The surface covered by this antibody Fv was largely helical, with exposed nonpolar side chains set among charged ones and short stretches of loop alongside. It belonged to human nucleolar MIF4G domain-containing protein 1 (NOM1). All structures and binding outcomes described here were computed, not measured.

Target sequence: KKHVKGLLNRLSEPNMASISGQLEELYMAHSRKDMNDTLTSALMGACVTASAMPSRLMMEHVLLVSILHHTVGIEVGAHFLEAVVRKFDAIYKYGSEGKECDNLFTVIAHLYNFHVVQSLLIFDILKKLIGTFTEKDIELILLMLKNVGFSLRKDDALSLKELITEAQTKASGAGSEFQDQTRIRFMLETMLALKNND

Starting Fv: VH: QVQLVQSGAEVKKPGSSVKVSCKASGYTFDSYAMHWVRQAPGQGLEWIGRIVPIFDIANYNQKFKGRATITADKSTSTAYMELSSLRSEDTAVYYCARDRLYSGSYFDYWGQGTLVTVSS VL: QIQLTQSPSSLSASVGDRVTITCSASSSVNYMYWYQQKPGKAPKAWIYAASSLESGVPSRFSGSGSGTDYTLTISSLQPEDFATYYCQQYHRYPLTFGGGTKVEIK

A model of the two together, with the target as the first chain:
Amino acid sequence: KKHVKGLLNRLSEPNMASISGQLEELYMAHSRKDMNDTLTSALMGACVTASAMPSRLMMEHVLLVSILHHTVGIEVGAHFLEAVVRKFDAIYKYGSEGKECDNLFTVIAHLYNFHVVQSLLIFDILKKLIGTFTEKDIELILLMLKNVGFSLRKDDALSLKELITEAQTKASGAGSEFQDQTRIRFMLETMLALKNND
Amino acid sequence: QVQLVQSGAEVKKPGSSVKVSCKASGYTFDSYAMHWVRQAPGQGLEWIGRIVPIFDIANYNQKFKGRATITADKSTSTAYMELSSLRSEDTAVYYCARDRLYSGSYFDYWGQGTLVTVSS
Amino acid sequence: QIQLTQSPSSLSASVGDRVTITCSASSSVNYMYWYQQKPGKAPKAWIYAASSLESGVPSRFSGSGSGTDYTLTISSLQPEDFATYYCQQYHRYPLTFGGGTKVEIK
């Protein structure tokens, strides 16, 4: 555990291959469960905090997960994702401290962009947020689209079109409930730009 | 060790409903998706839908939307699939299948199957 | 929805033969998944992420492909390999399966 934390503290793009190689060796020397538990705990502690995390540093940590997911086995990414999803559910239901929710959404976006998770997760999350359609939900939709919008269109333009239709329908029904319609309009403009801006 | 144990075979009349259970053990139930897939006699596999218990999200094949309801009871680690307005073409073996949630996802464990026969 | 077309729908082969099963998707998918099903039994996960073998699957099985075209190959057919094989996509809802390929002994 202390060794894994030490490796993560030194992680950077130039030493990624060396750090991932050392972690692969640890996976060969220890139980997969113990390694997955240890790695996930260390990564969650580094990436999902109340403090803002430098964007590059977070991306490097998630890239490491992607490398190990490919080289060691898909259980690496699945185990980390399970922890991420549980933390998101807790934060969404019970609130968060500082930047936890933003950091977590960014982790999810990177997991998708690095091919650890499928687009189905992103569409499921976005459909849930569109269904509840609160001001917080709109901001989270915008954060996700900022990070993965072009990738979603590339992967599944039809599902993106359907999502936009659902959002348009929900927005027209949400007229007087919102004090400020500017963010709703911006969300719709963002979605339409993704659909049209090939 | 992961096990998915389904409820027993059922014989139903057209127009009625059936609810098939799938009890999971050997893993953290609410952190995985549970899918329902059916197979009519001599036919291939057809996806009905799935539930993700941690998000409380269910998704359905449009063919079954309005007739199928998929739920989960986290306290008993049991998923349910209810199909209403049954027709003879709903005669099939119904399987539950576990999905490694969103990451390298596929159906890694399957229940033993539940035969549902719809006849007058 | 993404339609998966398996070919052939059935085949007869002798022990020791090389067998190739194809699965063609109506639009590009990220990965293809394969299941083996024996009569009266539930399907079993067999190949995931196009080319990775599930635990316990013999090395004579291999998977390959990308985009719309995927294959499952058995390098030297054995008696226990006689089953129906299904491809499956997990790219977009609804999740869909190929029609199956029944592998029979000659």
């Amino acid at each position: 555990k202390k060794h894994v934390k030490g490796l993560l503290n030194r992680l950077s793009e130039p030493n990624m291959a060396s750090i991932s190689g050392q972690l692969e060796e640890l996976y060969m020397a220890h139980s997969r469960k113990d390694m997955n538990d240890t790695l996930t705990s260390a990564l969650m502690g580094a990436c999902v905090t109340a403090s803002a995390m430098p964007s590059r540093l977070m991306m490097e940590h998630v890239l490491l997960v992607s490398i190990l997911h490919h080289t060691v086995g898909i259980e690496v990414g699945a185990h980390f994702l399970e922890a991420v999803v549980r933390k998101f559910d807790a934060i969404y239901k019970y609130g968060s401290e500082g930047k936890e929710c933003d950091n977590l959404f960014t982790v999810i976006a990177h997991l998708y962009n690095f091919h650890v998770v499928q687009s189905l997760l992103i569409f499921d999350i976005l459909k849930k947020l569109i269904g509840t359609f609160t001001e917080k939900d709109i901001e989270l939709i915008l954060l996700m689209l900022k990070n993965v919008g072009f990738s979603l269109r590339k992967d599944d333009a039809l599902s993106l079109k359907e999502l936009i239709t659902e959002a348009q329908t929900k927005a027209s029904g949400a007229g007087s409930e919102f004090q400020d319609q500017t963010r709703i309009r911006f969300m719709l403009e963002t979605m339409l730009a993704l659909k049209n801006n090939d | 060790q992961v096990q998915l144990v389904q409820s027993g075979a059922e014989v139903k009349k057209p127009g009625s409903s059936v609810k098939v259970s799938c009890k999971a053990s050997g893993y953290t139930f609410d952190s995985y998706a549970m899918h329902w897939v059916r197979q009519a006699p001599g036919q291939g596999l057809e996806w009905i839908g799935r539930i993700v218990p941690i998000f409380d999200i269910a998704n359905y094949n449009q063919k079954f939307k309005g007739r199928a309801t998929i739920t989960a009871d986290k306290s008993t680690s049991t998923a349910y699939m209810e199909l209403s307005s049954l027709r003879s073409e709903d005669t099939a073996v119904y399987y539950c299948a576990r999905d490694r949630l969103y990451s390298g996802s596929y159906f890694d464990y399957w229940g033993q199957g539940t035969l549902v026969t719809v006849s007058s | 929805q993404i339609q998966l077309t398996q070919s052939p729908s059935s085949l007869s082969a002798s022990v020791g033969d090389r067998v190739t099963i194809t699965c063609s998707a109506s639009s590009s998918v990220n990965y293809m998944y394969w299941y083996q099903q024996k009569p009266g039994k539930a399907p079993k996960a067999w190949i995931y992420a196009a080319s990775s073998l599930e635990s316990g699957v013999p090395s004579r099985f291999s998977g390959s492909g990308s985009g719309t075209d995927y294959t499952l190959t058995i390098s030297s057919l054995q008696p226990e390999d006689f089953a129906t094989y299904y491809c499956q996509q997990y790219h977009r809802y609804p999740l869909t399966f190929g029609g199956g390929t029944k592998v029979e002994i000659k």

Binder residues carry H: or L: for the heavy or light chain, and target residues have no prefix. Numbering is sequential along each chain. Each variant was compared with the parent sequence, the best design up to that point.

At the outset, H:Ile54 and H:Phe55 of CDR-H2 rested against Val85, while H:Arg50 formed a salt bridge with Asp124. CDR-H3 hydrogen-bonded to the loop bearing Val116 and Gln118, and CDR-L3 reached Leu120, Asp155 and Asp156.

The first variant combined H:Val52→Ile in CDR-H2 with H:Gly104→Asp in CDR-H3, and predicted affinity increased. Valine had made no lasting contact, whereas the larger isoleucine just reached Leu121 and Asp124. Glycine had grazed Ile74 and Val116, and aspartate lay equally lightly against His69, Ile74 and Gln118. Elsewhere, H:Thr28 gained a hydrogen bond to Glu82 and H:Asn59 to Asp124, while H:Tyr102 shifted toward Ile74. This comparison could not separate the edits, and both entered the parent sequence.

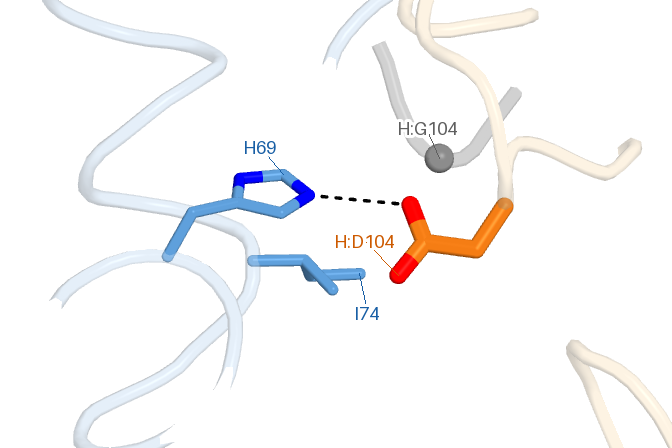
H:Gly104→Asp beside His69 and Ile74, with the old residue in gray, the new one in orange and target residues in blue. Here and below, any dashes link polar atoms that lie close in one sampled model; the text goes by what most predictions agree on, which may be fewer bonds.

L:His91→Ile, in CDR-L3, gave a predicted loss. Histidine had hydrogen-bonded to the backbone of Asp155. An isoleucine side chain cannot do that, and this one only skimmed the surrounding surface. A polar bond had probably been surrendered for too little packing, and histidine stayed.

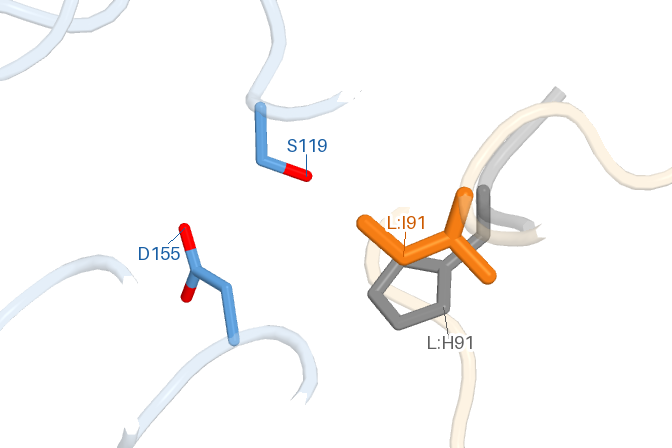
L:His91→Ile near Ser119 and Asp155.

With H:Ser103→His in CDR-H3, predicted affinity was essentially unchanged. Histidine preserved the main-chain hydrogen bond with Val116 but lost serine's bonds to His115 and Gln118. New contacts from neighboring H:Tyr102 to Ala78 and Leu81 may have compensated. The parent sequence kept serine.

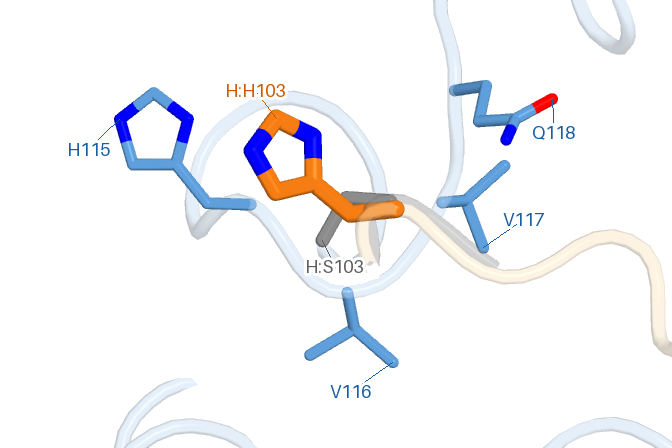
H:Ser103→His against the target loop from His115 to Gln118.

The reversion H:Asp104→Gly produced a predicted gain and was adopted. Aspartate's faint contacts disappeared, as did the bond from the H:Ser103 backbone to Gln118, so the contacts did not explain the result. The parent sequence now differed from the start only by H:Ile52, which identified that edit as the useful half of the first pair.

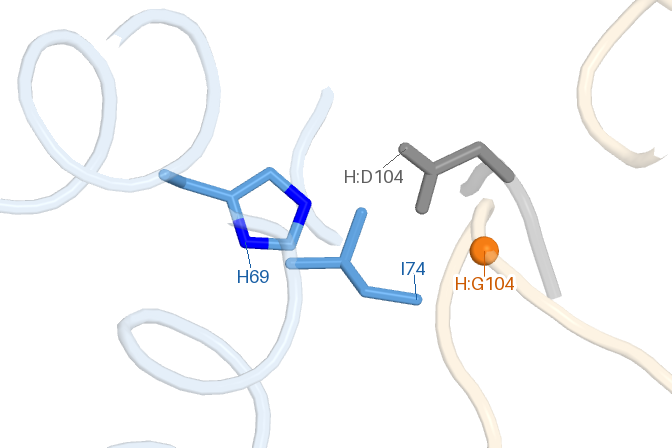
H:Asp104→Gly with His69 and Ile74.

Enlarging a CDR-H2 ring through H:Phe55→Trp left predicted affinity about level. Both residues lay against Val85 and Ile125 and bonded to Lys128 through the backbone. Tryptophan also reached Phe88, but H:Ile54 lost its contact with Val85, suggesting that the extra bulk merely redistributed the packing. Phenylalanine remained.

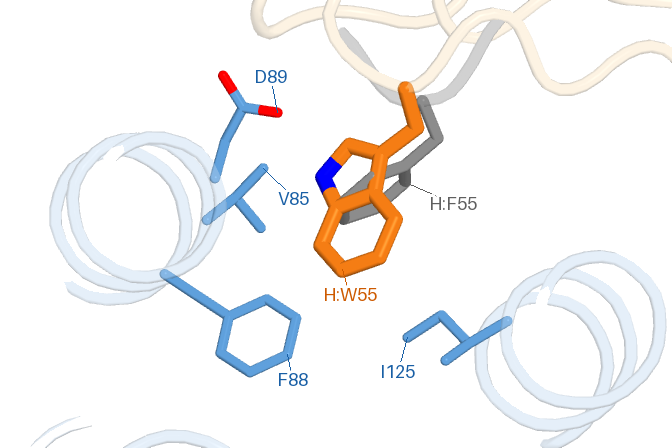
H:Phe55→Trp among Val85, Phe88, Asp89 and Ile125.

Pairing H:Ser31→Glu in CDR-H1 with L:Arg92→His in CDR-L3 caused a large predicted loss. Serine had touched Glu82 and hydrogen-bonded to Arg86. Glutamate made a salt bridge with Arg86 but placed its negative charge close to that of Glu82. Histidine, usually neutral, replaced arginine's salt bridge to Asp156 with a hydrogen bond. Repulsion and weakened charge pairing could each have contributed, and neither edit was kept.

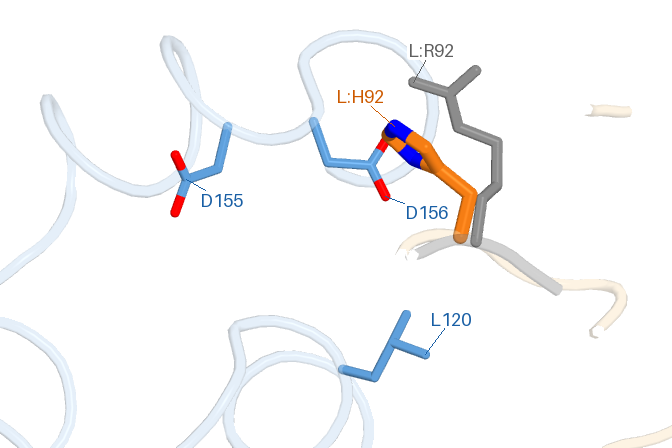
L:Arg92→His near Leu120, Asp155 and Asp156.

The next variant carried H:Tyr27→Gly, L:Asn30→His, L:Ala49→Tyr and L:Arg92→Lys, for a slight predicted gain. In CDR-L1, histidine hydrogen-bonded to Asp155, which asparagine had only brushed. In CDR-L2, tyrosine spanned a gap that alanine could not, bonding to His69 and leaning on His70 and Ile74. Lysine stayed against Asp156 without arginine's salt bridge, and neither H:Tyr27 nor H:Gly27 held a stable contact. All four edits passed into the parent sequence, their separate contributions unknown.

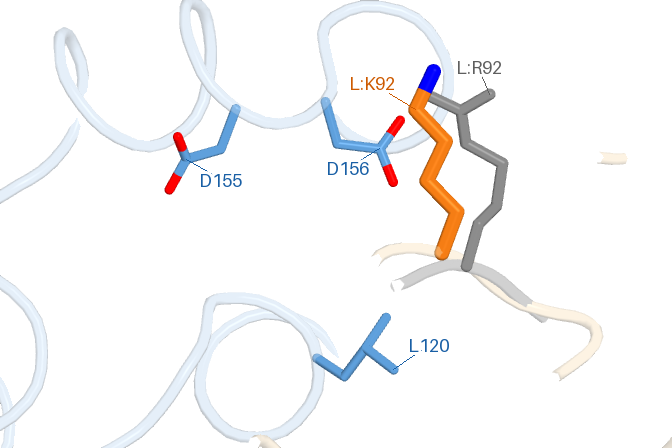
L:Arg92→Lys with Leu120, Asp155 and Asp156.

Undoing two of them, by L:His30→Asn and L:Tyr49→Ala, made little difference to predicted affinity. Their hydrogen bonds to Asp155 and His69 vanished along with the tyrosine packing, while L:Lys92 gained a salt bridge to Asp156 and H:Phe55 met Phe88. The lost contacts therefore seemed dispensable or readily offset. The parent sequence retained histidine and tyrosine.

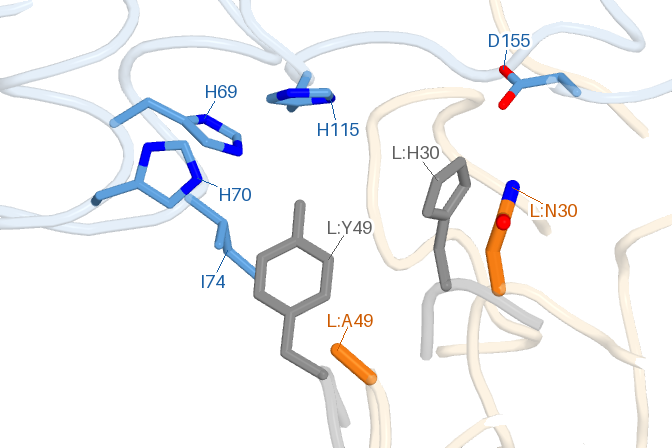
L:Tyr49→Ala and L:His30→Asn with His69, His70, Ile74, His115 and Asp155.

When H:Gly104→Ser was combined with L:Lys92→Arg, predicted affinity held steady. Serine traded glycine's glancing contact with Gln118 for one with Ile74. Arginine restored the salt bridge to Asp156, but H:Thr28 lost its hydrogen bond to Glu82, possibly canceling any benefit. Neither edit was carried forward.

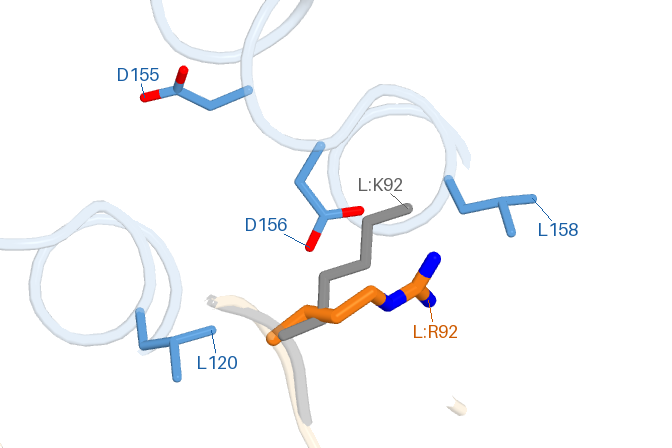
L:Lys92→Arg beside Leu120, Asp155, Asp156 and Leu158.

H:Ile54→Arg, again with L:Lys92→Arg, decreased predicted affinity. Isoleucine had fitted against Val85, Arg86 and Asp89. Its replacement formed a salt bridge with Asp89, but left Val85 and approached the positive Arg86, which lost its salt bridge with H:Asp30. Since L:Arg92 paired with Asp156 and had been tolerated before, the heavy-chain edit was the likelier cause. The variant was set aside.

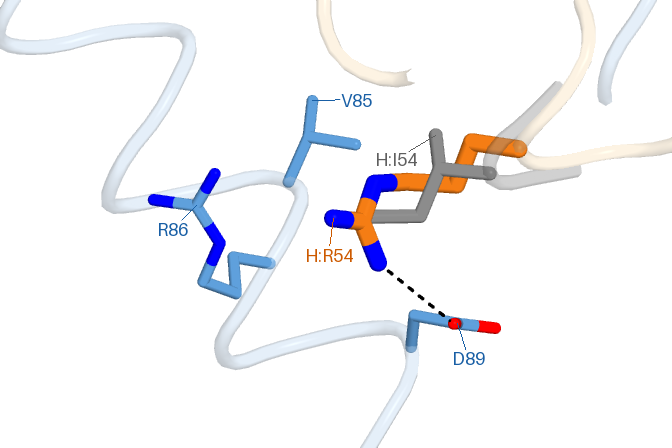
H:Ile54→Arg facing Val85, Arg86 and Asp89.

From H:Tyr106→Pro in CDR-H3 came a slight predicted gain. Tyrosine had rested on Ile74, whereas proline made no persistent contact, and nearby H:Ser103 now settled against Gln118. Proline restricts the backbone and may have favored a suitable loop shape. It joined the parent sequence.

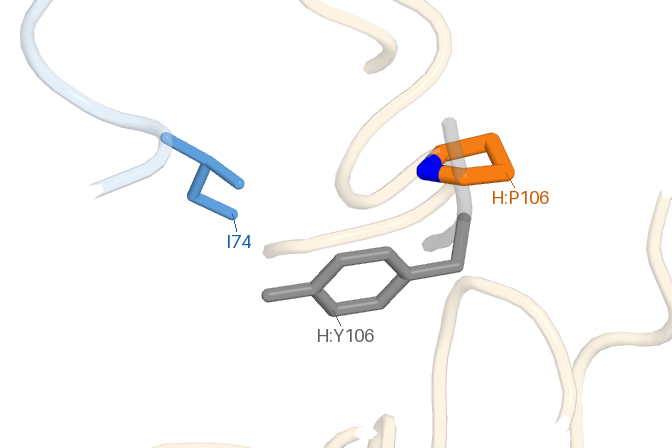
H:Tyr106→Pro shown with Ile74.

Together, H:Asp56→Asn, H:Pro106→Tyr and L:Lys92→Arg led to a predicted loss and were discarded. In CDR-H2, aspartate and asparagine both sat at the edge of contact with Lys128. Tyrosine grazed Ile74, H:Ser103 lost its packing against Gln118, and arginine added bonds to Asp156 and the Asp155 backbone. Removing a negative charge near Lys128 may have compounded the removal of proline.

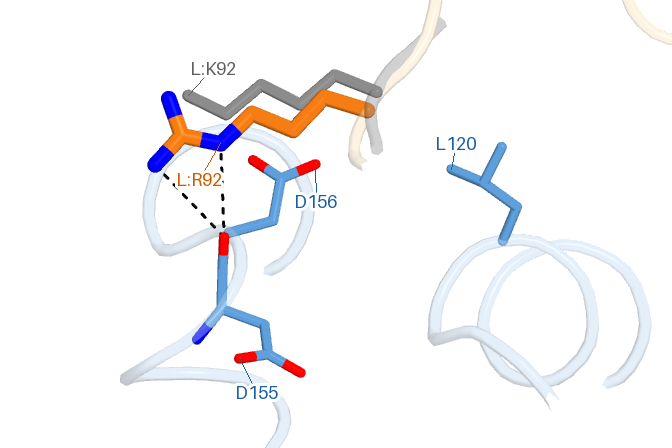
L:Lys92→Arg near Leu120, Asp155 and Asp156.

A related variant, H:Thr28→Ser with H:Pro106→Tyr and L:Lys92→Arg, roughly matched the parent sequence in predicted affinity and was not adopted. Serine kept threonine's hydrogen bond to Glu82, lost the packing there and also bonded to Arg86. Tyrosine again met Ile74, and arginine paired with Asp156. The contrast with the preceding variant suggested that H:Asn56 had been costly, although H:Ser28 might instead have compensated here.

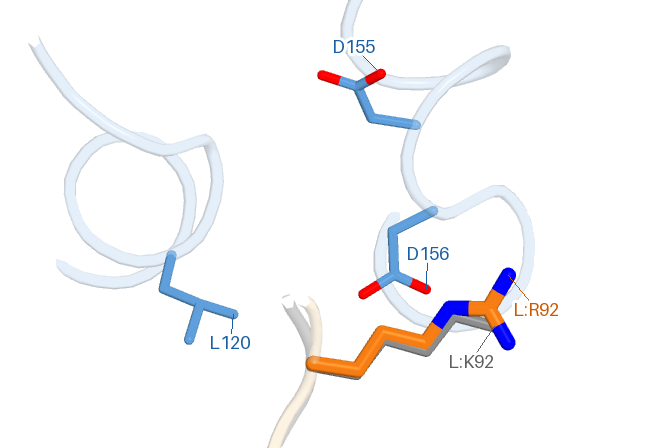
L:Lys92→Arg alongside Leu120, Asp155 and Asp156.

After H:Leu101→Arg in CDR-H3, predicted affinity decreased sharply. Leucine had made only light contact with Leu81, Val117 and Leu121, all nonpolar. The arginine variant could not be placed reliably on the target, so its contacts were unknown. A long, charged side chain plausibly did not suit that hydrophobic space, and leucine was retained.

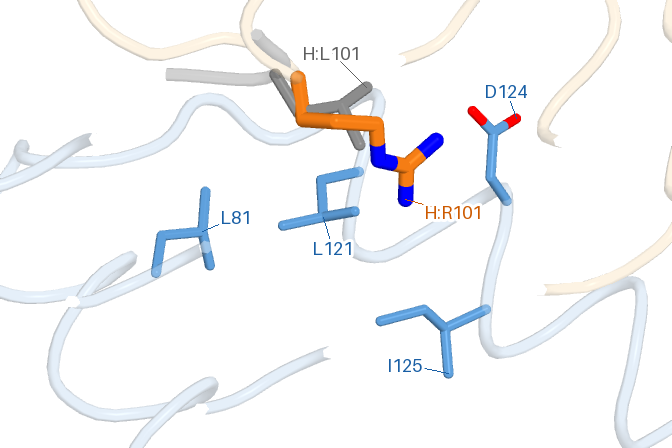
H:Leu101→Arg with Leu81, Leu121, Asp124 and Ile125.

The best design overall was the variant that introduced H:Pro106. It carried H:Tyr27→Gly, H:Val52→Ile, H:Tyr106→Pro, L:Asn30→His, L:Ala49→Tyr and L:Arg92→Lys, and showed a large predicted gain over the start, with a confidently modelled interface.

Final Fv: VH: QVQLVQSGAEVKKPGSSVKVSCKASGGTFDSYAMHWVRQAPGQGLEWIGRIIPIFDIANYNQKFKGRATITADKSTSTAYMELSSLRSEDTAVYYCARDRLYSGSPFDYWGQGTLVTVSS VL: QIQLTQSPSSLSASVGDRVTITCSASSSVHYMYWYQQKPGKAPKAWIYYASSLESGVPSRFSGSGSGTDYTLTISSLQPEDFATYYCQQYHKYPLTFGGGTKVEIK

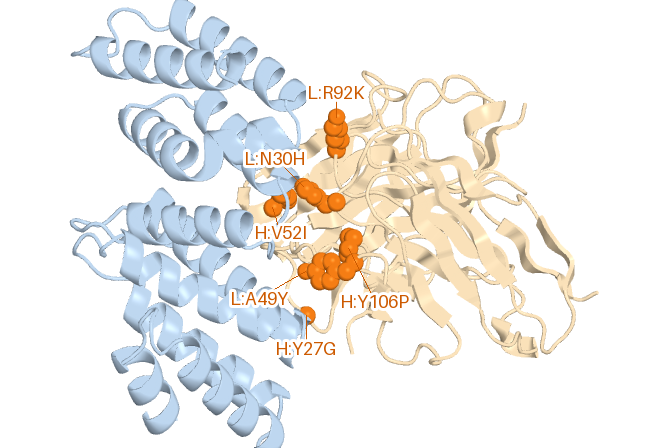
The whole final complex, with the target in pale blue, the binder in pale orange and side chains that differ from the start as orange spheres.

On this surface, the predictions favored nonpolar side chains facing the patch around Val85, Leu121 and Ile125: H:Ile52, H:Ile54, H:Phe55 and H:Leu101. Polar partners carried much of the remaining interface, with H:Arg50, H:Asn59 and L:Tyr93 at Asp124, a small hydroxyl residue such as H:Thr28 at Glu82, and L:His91 at the Asp155 backbone. Either L:Lys92 or L:Arg92 suited Asp156. In CDR-H3, H:Ser103 bonded to the target's backbone, while H:Gly104 and H:Pro106 were favored despite making little or no contact.

The predictions disfavored arginine in place of H:Leu101, aspartate in place of H:Gly104 and isoleucine in place of L:His91. Less certainly, because the edits came in combinations, they also argued against neutralizing H:Asp56 and against salt bridges that brought a like charge next to Glu82 or Arg86.